The target was a DUF5615 domain-containing protein from Alphaproteobacteria: MRFLLDENVAKSVCDMLIENGHEAEFVRDLLPAGSADQLVAALAEAQRSILVSHDKDFRSIAPRIPDGQRAKFRSLSMLRLMCPEFAAAGRVKHCLPFIELEFAESAKRHDTRMIVEVKKAMISIYL

The starting binder was a nanobody (VHH): QVQLQESGGGLVQPGGSLRLSCAASGRTDGIEAVSWFRQAPGKEREFVATAVYGIDFTFYADSVQGRFTVSRDNAKNTVYLQMNSLKPEDTAVYYCAILAYLPSGGSYKYWGQGTQVTVSS

Predicted starting complex, target first:
């Protein structure tokens, strides 16, 4: 799997994903400072990368996308970290086998997107 | 290993038009997006526009929305910035930048040398 990490995600999450055989990069290492969130979302969509963020309202990306282009983002996969930043690497590592399975299952769907929330003590899947 | 060459800059009167080109050469097989930035003297570099290759997505800064259009020619590995209704505040050095991902999980940022656009009577 390929992950794009928001700037507020702990480095330990990035390191853990790499150690477990995935590709992971911070958005700040790809784009100049102040790049639009819409560009980040577009890159993640085009790459079929999973966008990782602590932002509880990743739906706020849709209002930032110009009208007439929103349908282009129906395959955008997201991993939302709804847990403390210090615990995120451990939580994601614990959930990683399930995240891998859900990502493989999402590829069979029409929209091919995965939306998963990793919470303090549970995990949520959105269809 | 990607080389970028901007061209098409110059001096133009207010209300005029220019078309900038960003030609990519070298290892172009991993190009994912082309973005345009500009920098006026004494100012920070600012985002202008982007074209994402995989999903036919374009996005513009508010200051240029409706006046500038990004397009591409895939056969030539070239991205264009059509600039219409130019204003003195559009005066800047314009840069193209390429985001490229390698299948091995590396990502690259490549910048052109810049092309000067001057809008003056």

Residues are numbered sequentially along each chain, not by an antibody scheme. The site included the target's helical stretch from Q38 to Q47, flanked by L30 and P32 on one side and Q69, K72 and F73 on the other. The binder's CDR2 lay across the helix and the second flank, while CDR3 reached toward the first. All structures and binding outcomes here were computed, and none was measured.

## Step 1: F59→M

Binder F59, in CDR2, lay against target A36 and Q38. Replacing it with methionine was predicted to be strongly beneficial, and the variant became the best design so far. M59 kept Q38 and traded A36 for target P66, which binder F57 now also touched. A flexible chain may have settled beside the proline more easily than a rigid ring, outweighing losses elsewhere, including binder I55's contact with target F73.

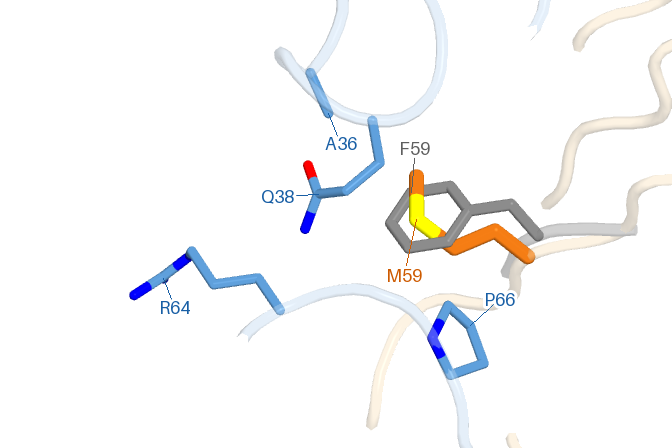
F59→M, with the old side chain in gray, the new one in orange, and target A36, Q38, R64 and P66 in blue. Dashes in these pictures mark polar contacts in a single prediction; the text goes by what most predictions agree on, which may be fewer bonds.

## Step 2: V52→L

Binder V52, in CDR2, rested on target A42. With leucine there, the design was far less likely to bind, by the model, and was set aside. L52 reached target L43 as well, and binder E32 gained a salt bridge to target R2, but binder F57 and M59 both lost target P66. The longer side chain probably disturbed the loop's fit.

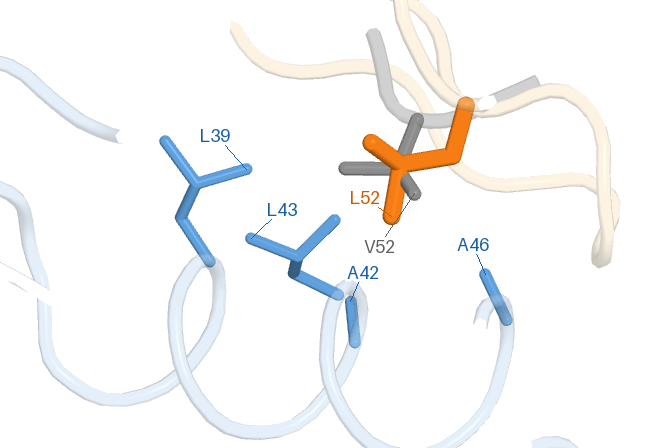
V52→L with target L39, A42, L43 and A46.

## Step 3: F57→A

The ring of binder F57, in CDR2, touched target Q38, A42, P66, Q69 and F73. Cutting it back to alanine was predicted to be severely damaging, so F57 stayed. The model could no longer place the binder reliably, suggesting that the ring anchored the loop by filling a largely nonpolar hollow.

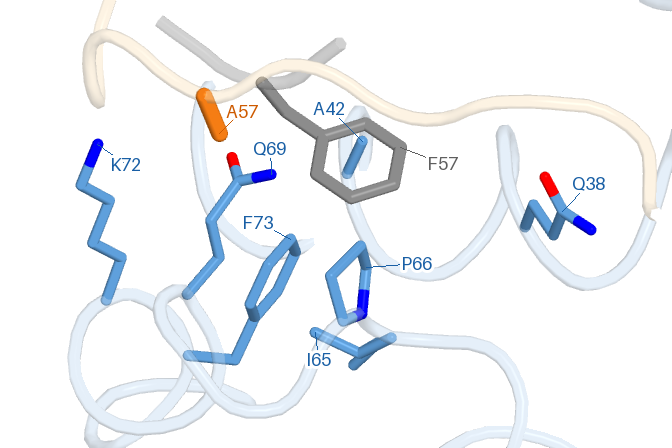
F57→A with target Q38, A42, P66, Q69 and F73.

## Step 4: D56→E and T58→I

These CDR2 residues made backbone hydrogen bonds, binder D56 to target K72 and binder T58 to target Q69. The pair of changes was predicted to be deleterious and was dropped. Both bonds survived, as main-chain bonds can when side chains change. Binder E32 lost target L43 while binder I55 and S107 gained contacts, leaving no clear explanation.

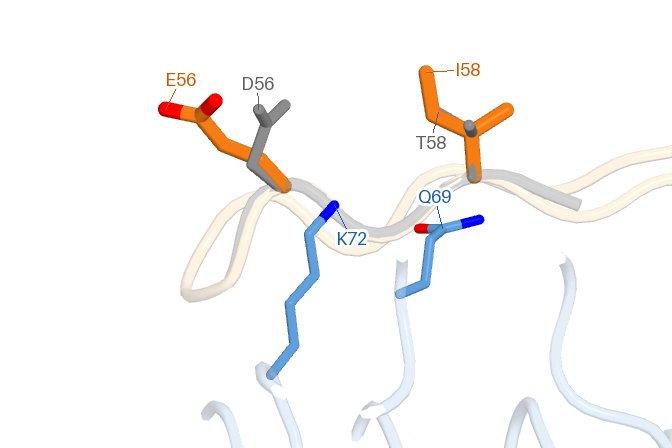
D56→E and T58→I with target Q69 and K72.

## Step 5: I55→F and F57→Y

In CDR2, binder I55 sat against target A42, E45 and A46, and F57 occupied its hollow beside target F73. By the model, this variant was much less likely to bind, and it was discarded. No dependable arrangement emerged. A bulky ring against the helix or a hydroxyl in the hollow could have been responsible.

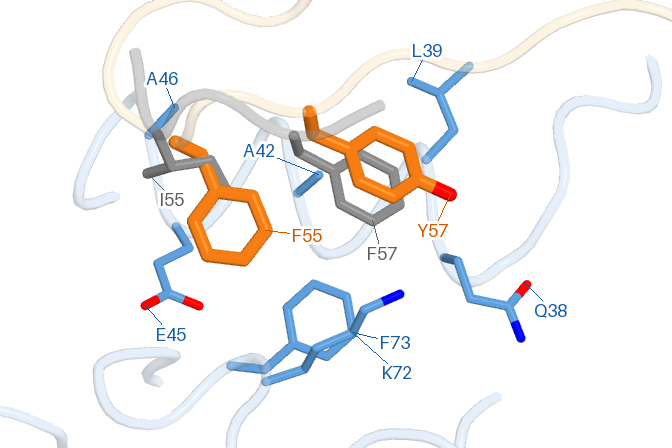
I55→F and F57→Y with target Q38, A42, E45, A46 and F73.

## Step 6: I55→R and K109→V

Binder I55 covered target A42, E45 and A46, while K109, in CDR3, touched target L30 and L31 and hydrogen-bonded to the backbone of target R28 and L31. Together the changes were predicted to be highly deleterious, and neither was kept. The binder's position became uncertain. Arginine may have suited the small nonpolar alanines poorly, although its effect was not separated from the valine's.

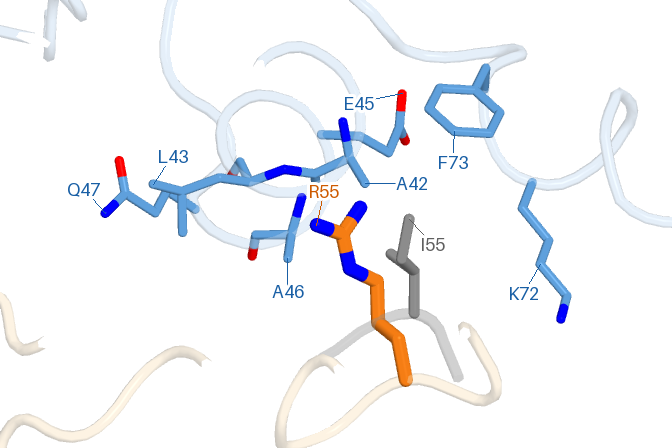
I55→R, with the variant laid onto the earlier design's pose, near target A42, E45 and A46.

## Step 7: E32→I and F57→W

Binder E32, in CDR1, touched target L43 and Q47 and hydrogen-bonded to the latter, while F57 lay between target Q38, P66 and F73. The model rated the variant far less likely to bind, and it was rejected. I32 kept both neighbors but lacked the hydrogen bond. W57 gained target L39 and a hydrogen bond to target Q69, but lost P66. Binder F37, T50 and M59 also lost contacts, perhaps because the larger ring shifted the fit.

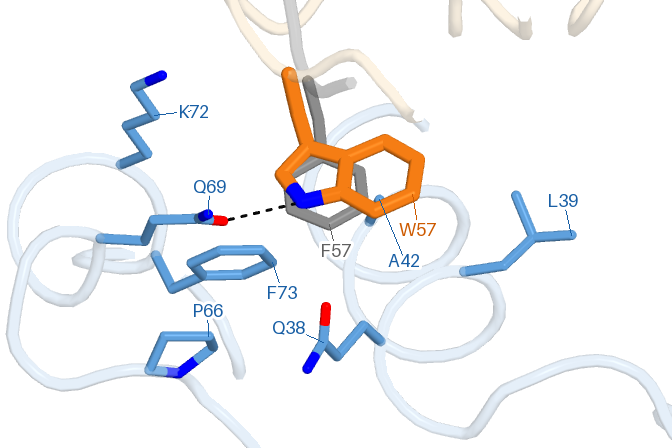
F57→W with target Q38, L39, A42, P66, Q69 and F73.

## Step 8: S35→R and L99→F

Binder S35, in CDR1, only grazed target L39, and L99, in CDR3, nestled against target L30 and L43. Enlarging both was predicted to be very damaging, and the variant was abandoned. It had no well-defined placement. Either side chain could have crowded these leucines, and arginine also brought a charge to a nonpolar surface.

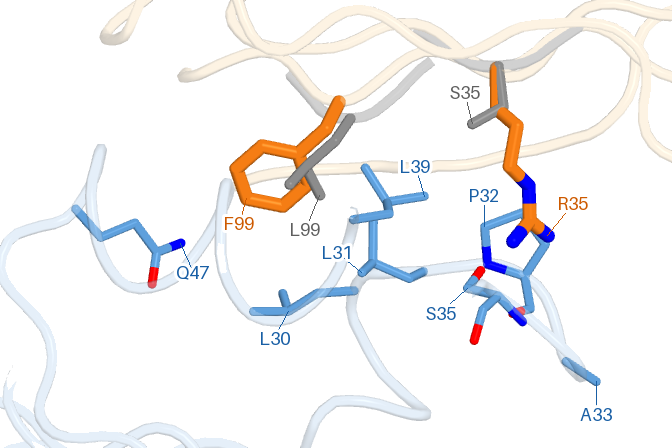
S35→R and L99→F, with the variant laid onto the earlier design's pose, near target L30, L31 and L39.

## Step 9: G106→R and K109→N

In CDR3, binder G106 had no persistent target contact, whereas K109 touched target L30 and L31 and bonded to the nearby backbone. The combination was predicted to be advantageous and became the best design so far. R106 made no lasting contact either, N109 kept only L30, and binder E32 lost target L43. The contacts did not explain the gain, but the lysine's hydrogen bonds appeared dispensable.

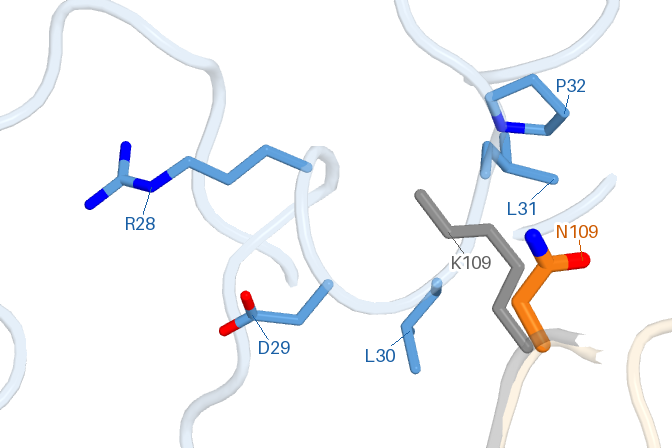
K109→N with target R28, D29, L30 and L31.

## Step 10: G54→R and Y108→E

Binder G54, in CDR2, just brushed target A46, and Y108, in CDR3, had no consistent partner. The resulting design was more likely to bind, by the model, and both changes were carried forward. R54 lay against A46, E108 made no stable contact, and binder E32 regained target L43. The arginine's long hydrocarbon stem may have added useful cover, though neither change was tested alone.

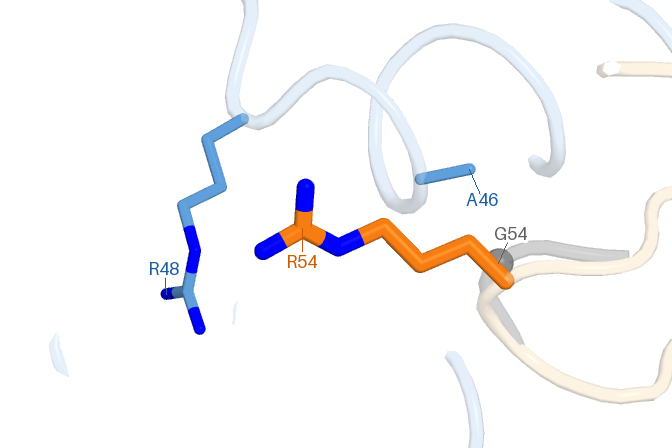
G54→R with target A46 and R48.

## Step 11: A97→L

Binder A97, in CDR3, made marginal contact with target P32. Leucine was predicted to be deleterious, so alanine remained. L97 only skimmed target L30 and L31, and the binder shifted. Its framework gained contacts with target L39 and P32, but its R54 left target A46, and its E32 lost target L43 and the hydrogen bond to Q47. The added bulk apparently moved the binder off a better fit.

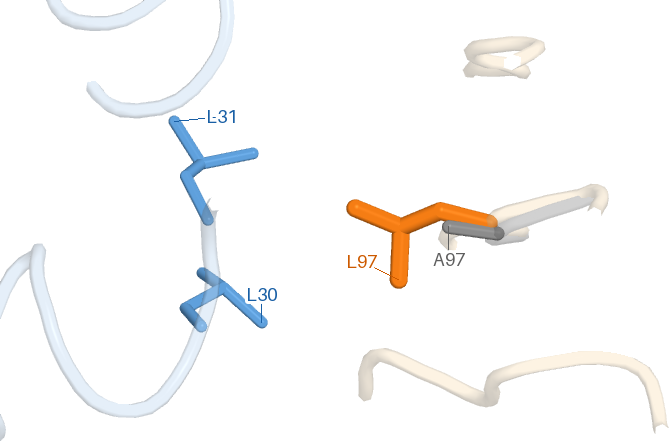
A97→L, with the old binder laid onto the new pose, near target L30 and L31.

## Step 12: V52→Y and I55→F

Binder V52 and I55 shared target A42, with I55 extending to target E45 and A46. Two aromatic rings here were predicted to be strongly damaging and were not adopted. The model found no convincing complex. As in steps 2 and 5, there was probably too little room against the helix.

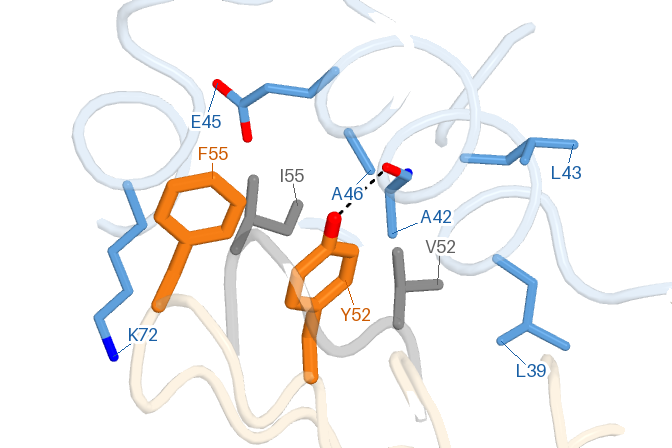
V52→Y and I55→F with target A42, L43, E45 and A46.

## Step 13: E32→L and D56→T

Binder E32 touched target L43 and hydrogen-bonded to Q47, while binder D56 bonded through the backbone to target K72. This variant was much less likely to bind, by the model, and went no further. T56 kept its bond, but L32 merely touched Q47. Binder Y101 gained contacts, while I55, F57 and M59 each lost one. Losing the glutamate's hydrogen bond may have mattered, as in step 7, but removing the charge at 56 could also have contributed.

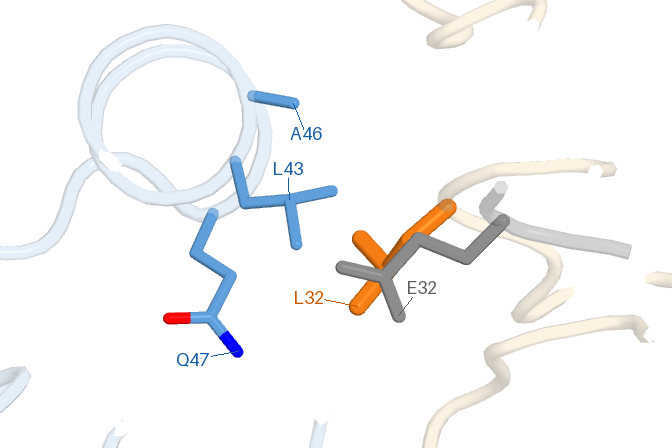
E32→L with target L43, A46 and Q47.

## Step 14: L99→V

Binder L99 bridged target L30 and L43. Valine was predicted to be neutral, and the best design so far retained leucine. V99 reached only L30, while binder E32 lost target L43 but formed a salt bridge with target R2, and binder I55 touched target K72. These gains may have offset the shorter side chain.

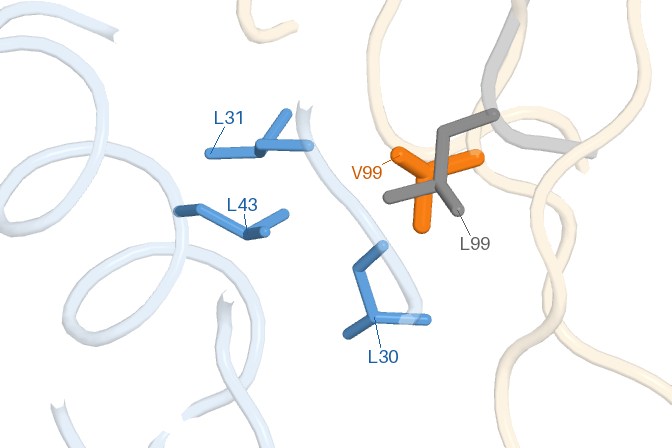
L99→V with target L30, L31 and L43.

## Step 15: R54→E and F57→L

Binder R54 rested on target A46, and F57 filled the hollow bounded by target Q38, A42, P66, Q69 and F73. The model predicted a strongly deleterious effect, and both changes were dropped. The binder could not be positioned with any certainty. Leucine may have underfilled the hollow, or the new negative charge may have been unfavorable near target E45.

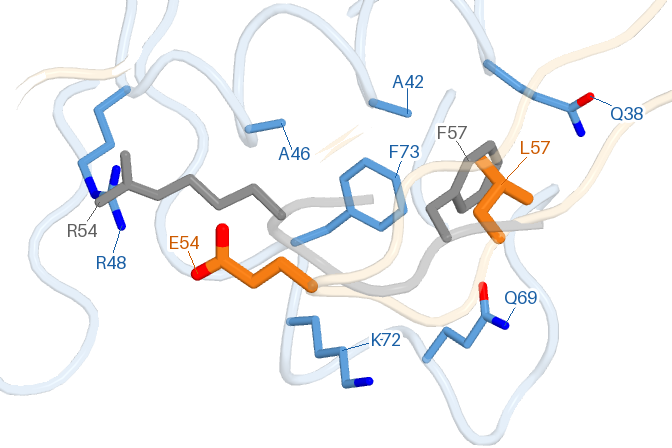
R54→E and F57→L with target Q38, A42, A46, R48 and F73.

## The best design

The overall best came from step 10 and carried G54→R, F59→M, G106→R, Y108→E and K109→N. By the model, it was far more likely to bind than the start, and its interface was confidently predicted.

Its sequence was: QVQLQESGGGLVQPGGSLRLSCAASGRTDGIEAVSWFRQAPGKEREFVATAVYRIDFTMYADSVQGRFTVSRDNAKNTVYLQMNSLKPEDTAVYYCAILAYLPSGRSENYWGQGTQVTVSS

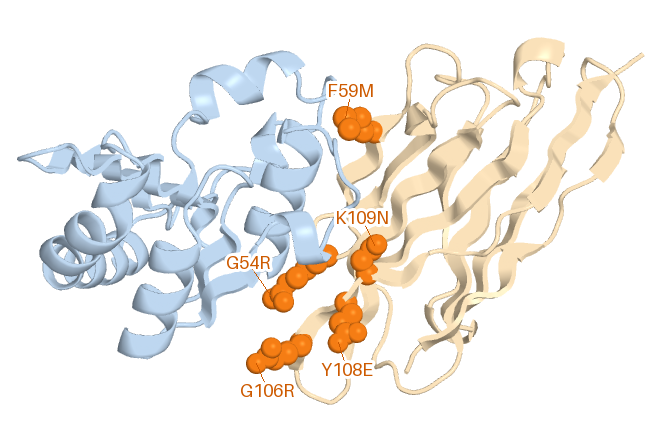
The whole final complex, with the target in pale blue, the binder in pale orange and the side chains that differ from the start as orange spheres.

## What the predictions favor

The predictions favor a closely fitted CDR2. Its center is binder F57, in the hollow beside target P66 and F73. Alanine there was damaging alone, and leucine, tyrosine and tryptophan each fared badly alongside another change. Flexible M59 against target Q38 and P66 gave the only isolated gain. Compact aliphatic V52 and I55 suit the helix face around target A42, with R54 accommodated at A46, while binder positions 56 and 58 supply backbone hydrogen bonds to target K72 and Q69.

Beyond CDR2, the favored designs keep a hydrogen-bond partner for target Q47 at binder 32, leucine or valine at binder 99 against target L30, and a small residue at binder 97. The binder's T50 covers target L39, and its framework F37 and W111 cover target P32. The predictions argue against added bulk at binder 52 and 97 and, on evidence from paired changes only, against large side chains at 35, 55 and 99 or a nonpolar one at 32. Extra contacts are not expected to help if they unseat CDR2.